The target was an ABM domain-containing protein from Erysipelotrichales, possibly one domain of a longer chain. Its site was largely helical, with adjoining loops and the edge of a sheet. All structures and binding effects described here, however plausible, were computed rather than measured.

Target sequence: MYIVLVKNKVNQSKKTEYMRDSQLFAEEMKEVAGCKDTYVLTSADYEDVIVNVEVWESKYVYEQYDGHVFLKYKEKLKSNFISNTIETYTL

Starting nanobody, numbered sequentially rather than by an antibody scheme: QVQLQESGGGLVEAGGSLRLSCLGSGLISRFKYMGWFRQAPGKEREFVASINRAGSSTNYADSVKGRFTISRDNAKNTVYLQMSSLKPEDTAVYYCAGFSPNLSDVWGQGTQVTVSS

Structure prediction before any mutation:
């Protein structure tokens, strides 16, 4: 399994809106072929950090994904965050 | 830091073809997705086509399916939009863009496509 974490630092005043849009994005991502599961996490240590988690069958499947859900949601998600990072893991 | 530059726009008769090119000043493989968008006067910018980094998966707006083809040549650091069977309603400024979950969106300056009847 291939796990992708996008850690987002969000503006506190936009956090509720960001959480809502992230949940909608995560729900639609669960229907993408090869995306096995998704989570939206709030950081236990930092109030302004929200993590989008995607669980993929493999790195290859993640890399072949056409991005149609990501592109649909990107304006809503990117308009409300300050910065982000990406980390990837194997299971 | 990556800048995108479109070329290949111009005036073409209905039913004709054009090939747009998008050249990056830095590696376009930094973007997980590349895409083409267009904006006609008085309208919102709309999605046309997208391609993943590997070039193995593409996506198209319904209005262009079967007529337009997006492709990429990583050795030339270039993304293409082959447009065929052009219609007057395809008249717009066409923009190339790069996207990634962890990067700011990057947009080109645009190239004008005008389709005459």
């Amino acid at each position: 399994m291939y796990i992708v974490l996008v850690k987002n630092k969000v503006n506190q005043s936009k956090k509720t809106e960001y959480m809502r849009d992230s949940q909608l994005f995560a729900e639609e991502m669960k229907e993408v072929a090869g995306c096995k599961d998704t989570y939206v996490l709030t950081s236990a240590d930092y109030e302004d950090v929200i993590v989008n988690v995607e669980v993929w069958e493999s790195k290859y499947v993640y890399e072949q994904y056409d991005g149609h859900v990501f592109l649909k949601y990107k304006e809503k998600l990117k308009s409300n965050f300050i910065s982000n990072t990406i980390e990837t893991y194997t299971l | 830091q990556v800048q995108l530059q479109e070329s290949g726009g111009g005036l073409v008769e209905a039913g004709g073809s054009l090939r747009l090119s998008c050249l990056g000043s830095g590696l376009i493989s930094r973007f997980k997705y590349m895409g083409w968008f267009r904006q006609a006067p008085g309208k919102e910018r709309e999605f046309v086509a997208s391609i993943n980094r590997a070039g193995s998966s593409t996506n198209y707006a319904d209005s262009v399916k079967g007529r337009f083809t997006i492709s990429r040549d990583n050795a030339k650091n270039t993304v293409y939009l082959q447009m065929s069977s052009l219609k007057p309603e395809d008249t717009a400024v066409y923009y190339c863009a790069g996207f990634s979950p962890n990067l700011s969106d990057v947009w080109g300056q645009g190239t004008q496509v005008t389709v005459s009847s």

Initially, the binder's CDR1 and CDR2 covered target residues Y62 to F70, while CDR3 reached the helix carrying L71, K74 and K78 and the strand residues N84 and I86.

The first mutant was A54S/T58H/L103F. In CDR2, A54 had grazed target Q64 and T58 target D66, while the backbone of L103 in CDR3 had hydrogen-bonded to target K78. The modelled interface improved, making this the current lead. H58 formed a backbone hydrogen bond to D66, S54 still grazed Q64, and F103 had no steady contact. Framework F37 and F47 now packed on target L71 and H68, suggesting that the binder had settled differently.

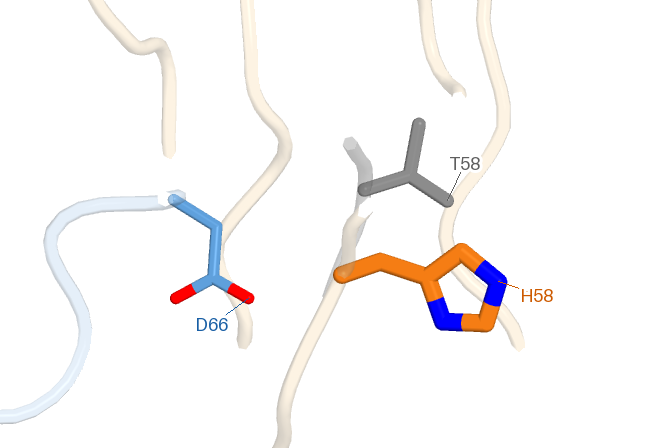
T58H beside target D66, with the old side chain gray, the new one orange and target residues blue. Dashes in these pictures mark polar contacts in a single prediction; some don't hold up in repeat predictions, and the text doesn't count them.

In I51M/S57M/D105Y, I51 had only brushed target D66, S57 had hydrogen-bonded to it, and D105 in CDR3 had formed a salt bridge with target K74. Predicted binding was much weaker. M51 still brushed D66, M57 packed on target Q64, and Y105 lay against target K74 and K78. Packing probably compensated poorly for the lost polar pairings.

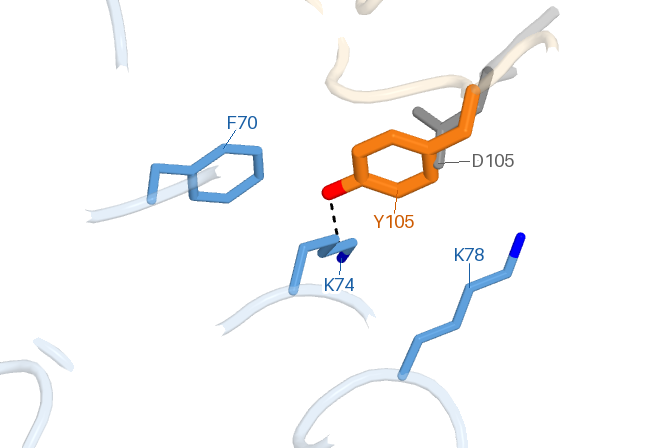
D105Y with target F70, K74 and K78.

K32Y/Y33D/N52F changed both CDR1 and CDR2. K32 had packed on target Y62 and hydrogen-bonded to its backbone, Y33 had rested on target D66, G67 and F70, and N52 had hydrogen-bonded to target Q64. The predicted effect was strongly negative, and no reliable pose emerged. An aspartate near D66 could be repelled, and phenylalanine lacks asparagine's hydrogen-bonding groups.

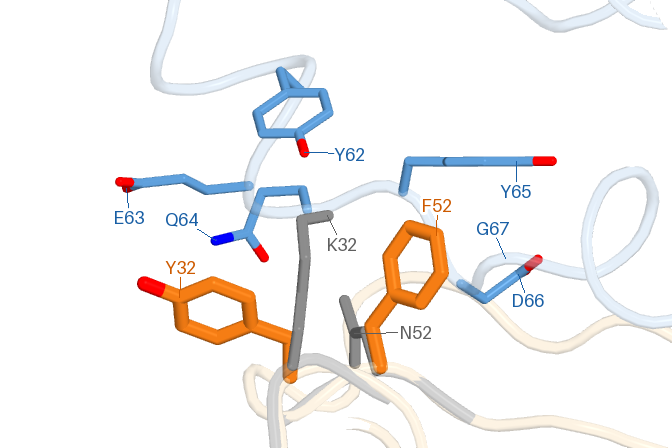
K32Y and N52F, overlaid on the lead's pose, with target Y62 to G67.

K32R/Y33R/P101L replaced the same CDR1 pair, along with a CDR3 proline that had skimmed target Y62 and I86. The modelled interface deteriorated severely, leaving the binder's placement uncertain. Arginine kept the charge at 32, but losing the tyrosine ring or the proline's rigidity may have mattered more.

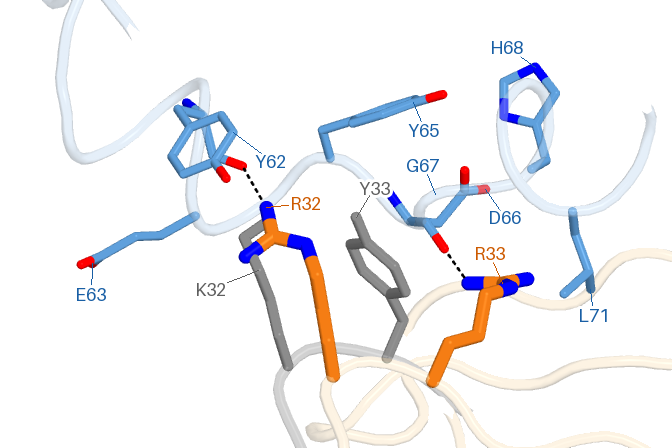
Y33R and K32R near target Y62, D66 and G67.

N52R/S57D/F99L altered the CDR2 partners of target Q64 and D66, plus F99, which had packed on target L71 and K74. Predicted binding fell sharply, with no dependable pose. Aspartate at 57 would put like charges together where serine had offered D66 a hydrogen bond, and arginine may have been too long for position 52.

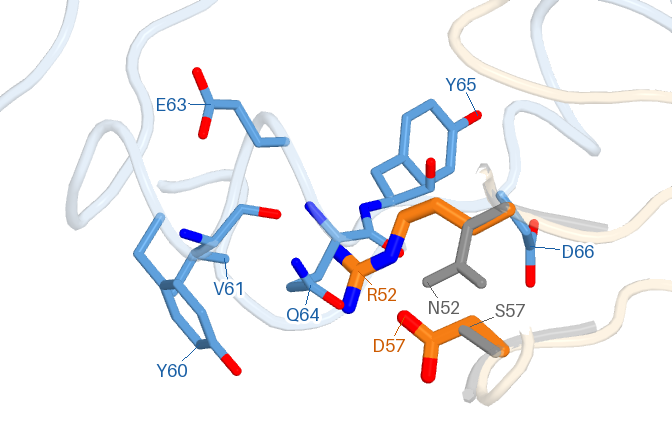
N52R and S57D, overlaid on the lead's pose, near target Q64, Y65 and D66.

K32V/H58K exchanged the lysine on target Y62 and the histidine whose backbone bonded to target D66. The predicted effect was heavily negative, and the binder could not be placed with confidence. Valine cannot match lysine's reach, which offered a likelier explanation than the edit at 58, where the bond used main-chain atoms.

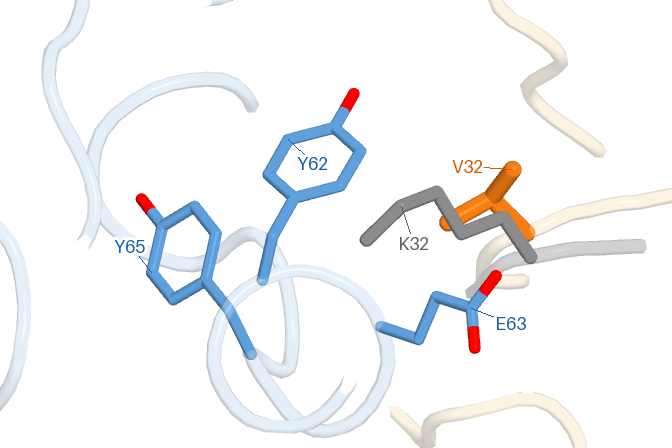
K32V with target Y62, E63 and Y65.

In K32W/Y33D/S57G, the old residues had contacted target Y62, the D66/G67/F70 patch and D66, respectively. Predicted binding was far weaker, without a trustworthy pose. Aspartate again replaced a packing ring near an acidic residue, while glycine removed the serine hydroxyl, so several contacts may have gone together.

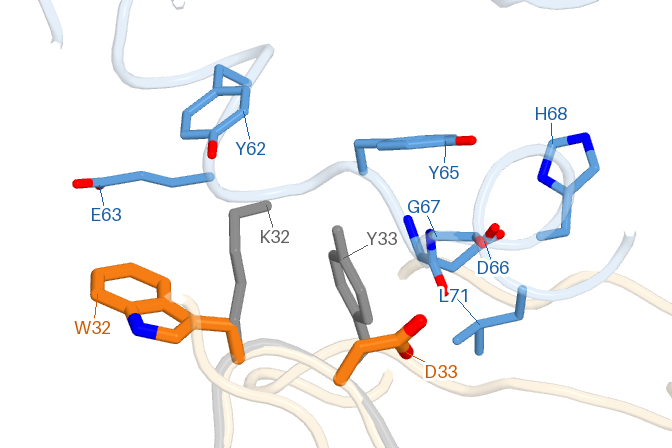
Y33D and K32W, overlaid on the lead's pose, near target Y62, D66 and G67.

Y33S/I51L/P101L combined a replacement of the tyrosine on target G67 and F70 with edits at positions that had only light contact, I51 with target D66 and P101 with target Y62 and I86. The modelled interface deteriorated greatly, and no pose was convincing. Serine keeps a hydroxyl but little packing surface, making Y33S the natural suspect, although P101L had also appeared in an earlier loss.

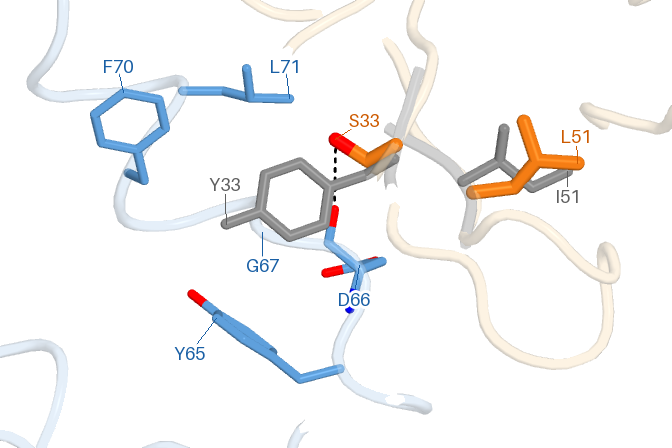
Y33S and I51L near target D66, G67 and F70.

Next came K32M/H58R/N59M, at residues that had contacted target Y62, D66 and H68, respectively. The predicted effect was strongly negative, with the pose unresolved. Methionine approximates lysine's shape but lacks its amino group, which may have been needed at the Y62 backbone. The longer side chain at 59 could also have crowded H68.

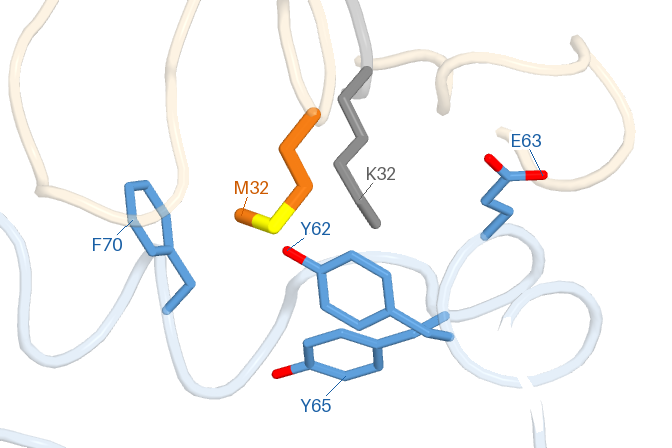
K32M with target Y62, E63, Y65 and F70.

Y33E/S57K/P101Y revisited the tyrosine on target D66, G67 and F70, the serine bonded to D66, and the proline near target I86. Predicted binding weakened greatly, and no clear arrangement was found. Lysine might have paired with D66, but any benefit was presumably outweighed by the acid at 33 or the bulk at 101.

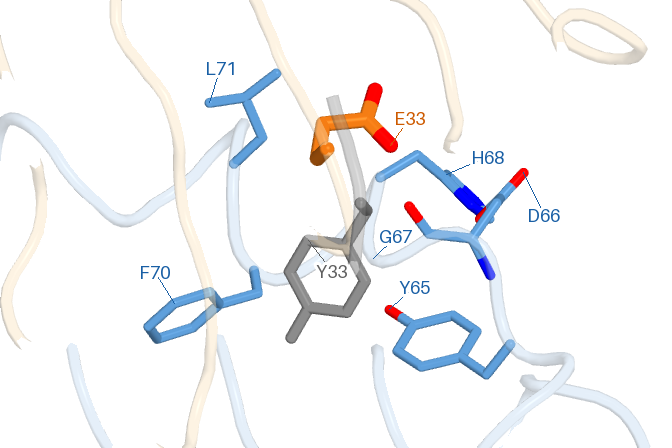
Y33E near target D66, G67 and F70.

In Y33F/H58T/F99R, Y33 had packed on the target's D66 loop, H58 had bonded to D66, and F99 had covered target L71 and K74. The modelled interface deteriorated badly, yielding no credible pose. Y33F removed only a hydroxyl and H58T restored the starting residue, so a positive charge beside L71 and K74 seemed the likeliest problem.

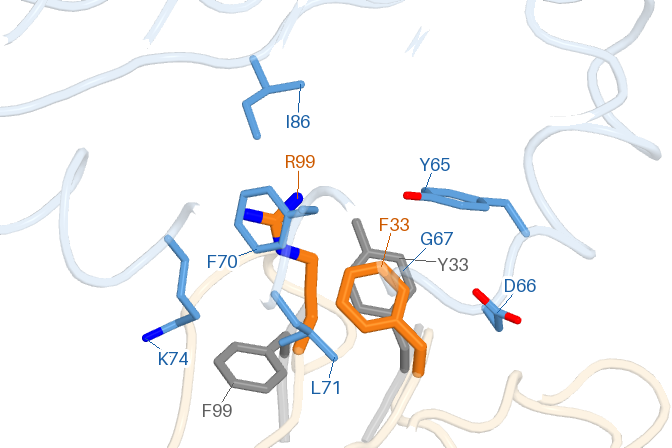
Y33F and F99R near target F70, L71 and K74.

N52R/D105S changed the asparagine bonded to target Q64 and the aspartate paired with target K74. The predicted effect was severely negative, and the pose was uncertain. Both positions had featured in earlier losses, consistent with a need for a compact polar group at 52, an acid at 105, or both.

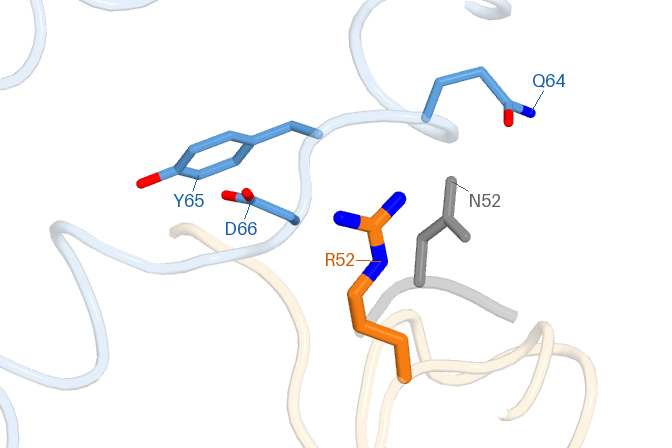
N52R with target Q64, Y65 and D66.

S29T/N59G paired a CDR1 position lacking steady target contact with the CDR2 asparagine that had packed on target H68. Predicted binding was stronger, and this mutant became the current lead. T29 made no steady contact either, and G59 just grazed D66 and H68. Binder S50 gained a hydrogen bond to the H68 backbone, although N52 lost one to Q64. Removing the side chain at 59 may have let the target loop approach more closely.

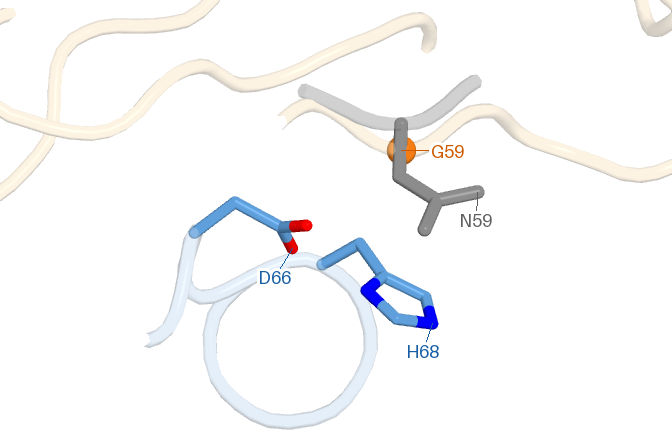
N59G with target D66 and H68.

F99A/S100L/N102D lay entirely in CDR3, where F99 had packed on target L71 and K74, and neither S100 nor N102 had held a steady contact. The modelled interface improved, and these edits joined the current lead. A99 still touched K74, L100 brushed target F70, and D102 packed on target I86 while making a backbone hydrogen bond to target N84. Binder F103 now packed on F70 and K74, and Y33 reached L71. Removing the ring at 99 probably made room for those neighbors, although no edit was tested alone.

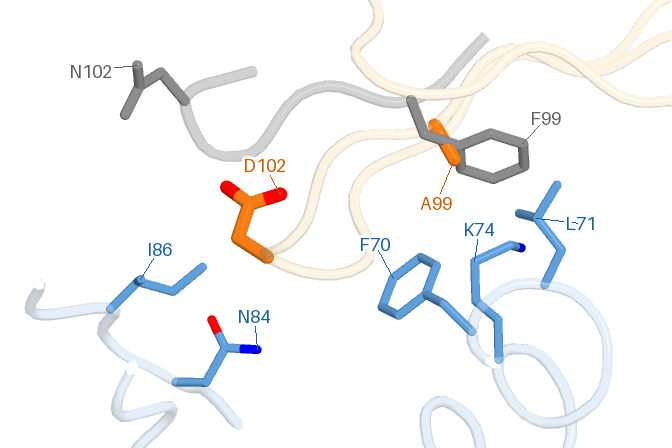
F99A and N102D with target F70, L71, K74, N84 and I86.

K32W/D102N replaced the lysine on target Y62 and reverted the aspartate at target N84 and I86. Predicted binding was much weaker. W32 packed on Y62 and target E63 but lost the backbone hydrogen bond, and N102 barely reached the strand. The salt bridge between binder R45 and target E75 also disappeared. Loosening both CDR contacts may have shifted the whole binder.

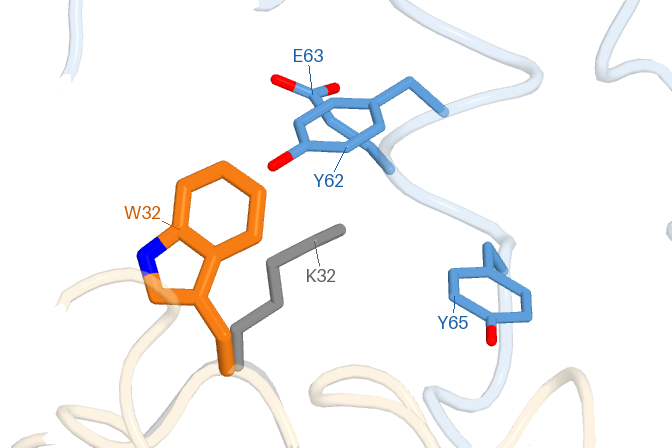
K32W with target Y62, E63 and Y65.

In G35A/L100V, G35 of CDR1 had lightly touched target L71, and L100 target F70. The predicted effect was negative. A35 remained marginal and V100 gained a backbone hydrogen bond to target K74, but A99 lost its packing on K74, D102 its bond to target N84, and F103 its contact with F70. The added methyl or the β-branched valine may have displaced CDR3.

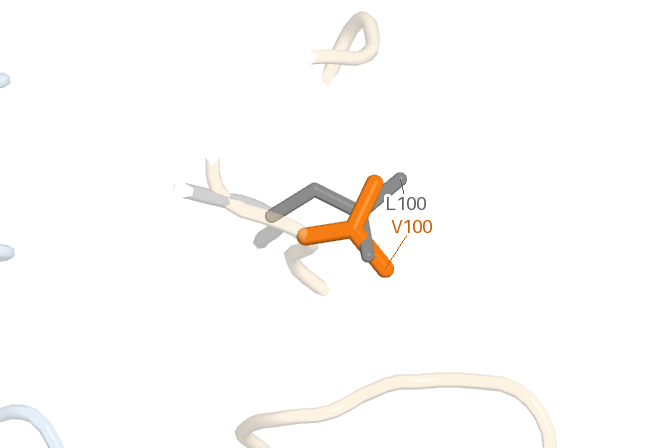
L100V, with no target residue near enough to be drawn.

The best design therefore carried S29T/A54S/T58H/N59G/F99A/S100L/N102D/L103F. It had a confidently modelled interface and far stronger predicted binding than the start.

Final sequence: QVQLQESGGGLVEAGGSLRLSCLGSGLITRFKYMGWFRQAPGKEREFVASINRSGSSHGYADSVKGRFTISRDNAKNTVYLQMSSLKPEDTAVYYCAGALPDFSDVWGQGTQVTVSS

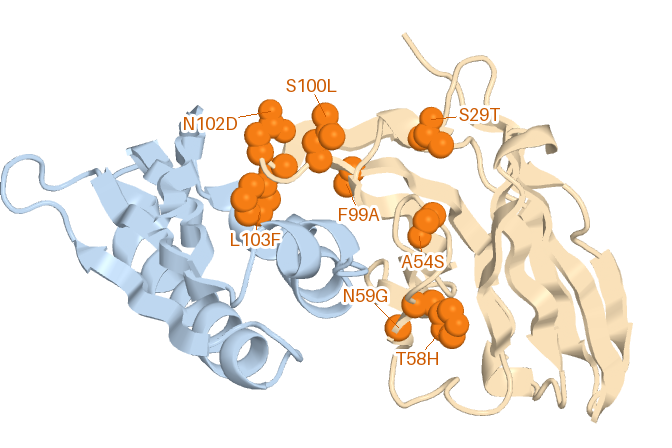
The final complex, with the target pale blue, the binder pale orange and side chains differing from the start as orange spheres.

Because edits always came in groups, each positional preference remained an inference. In CDR1, the predictions favored lysine at 32 against target Y62 and tyrosine at 33 across target Y65 to L71. In CDR2, they favored small polar side chains, S50, N52, S56 and S57, hydrogen-bonding to target Q64, D66 and H68, with H58 adding a backbone bond and glycine leaving space at 59. The helix suited aromatic packing, from framework F37 and F47 around target L71 and from F103 against target F70, K74, L77, K78 and F81, with a small residue at 99. It also suited complementary charges, with D105 facing target K74 and K78, and R45 facing target E75. Binder D102, alongside L100, accompanied a closer approach to target N84 and I86. The predictions argued against replacing K32, Y33 or D105, placing acids near target D66, and adding bulk at binder positions 52, 57 or 101.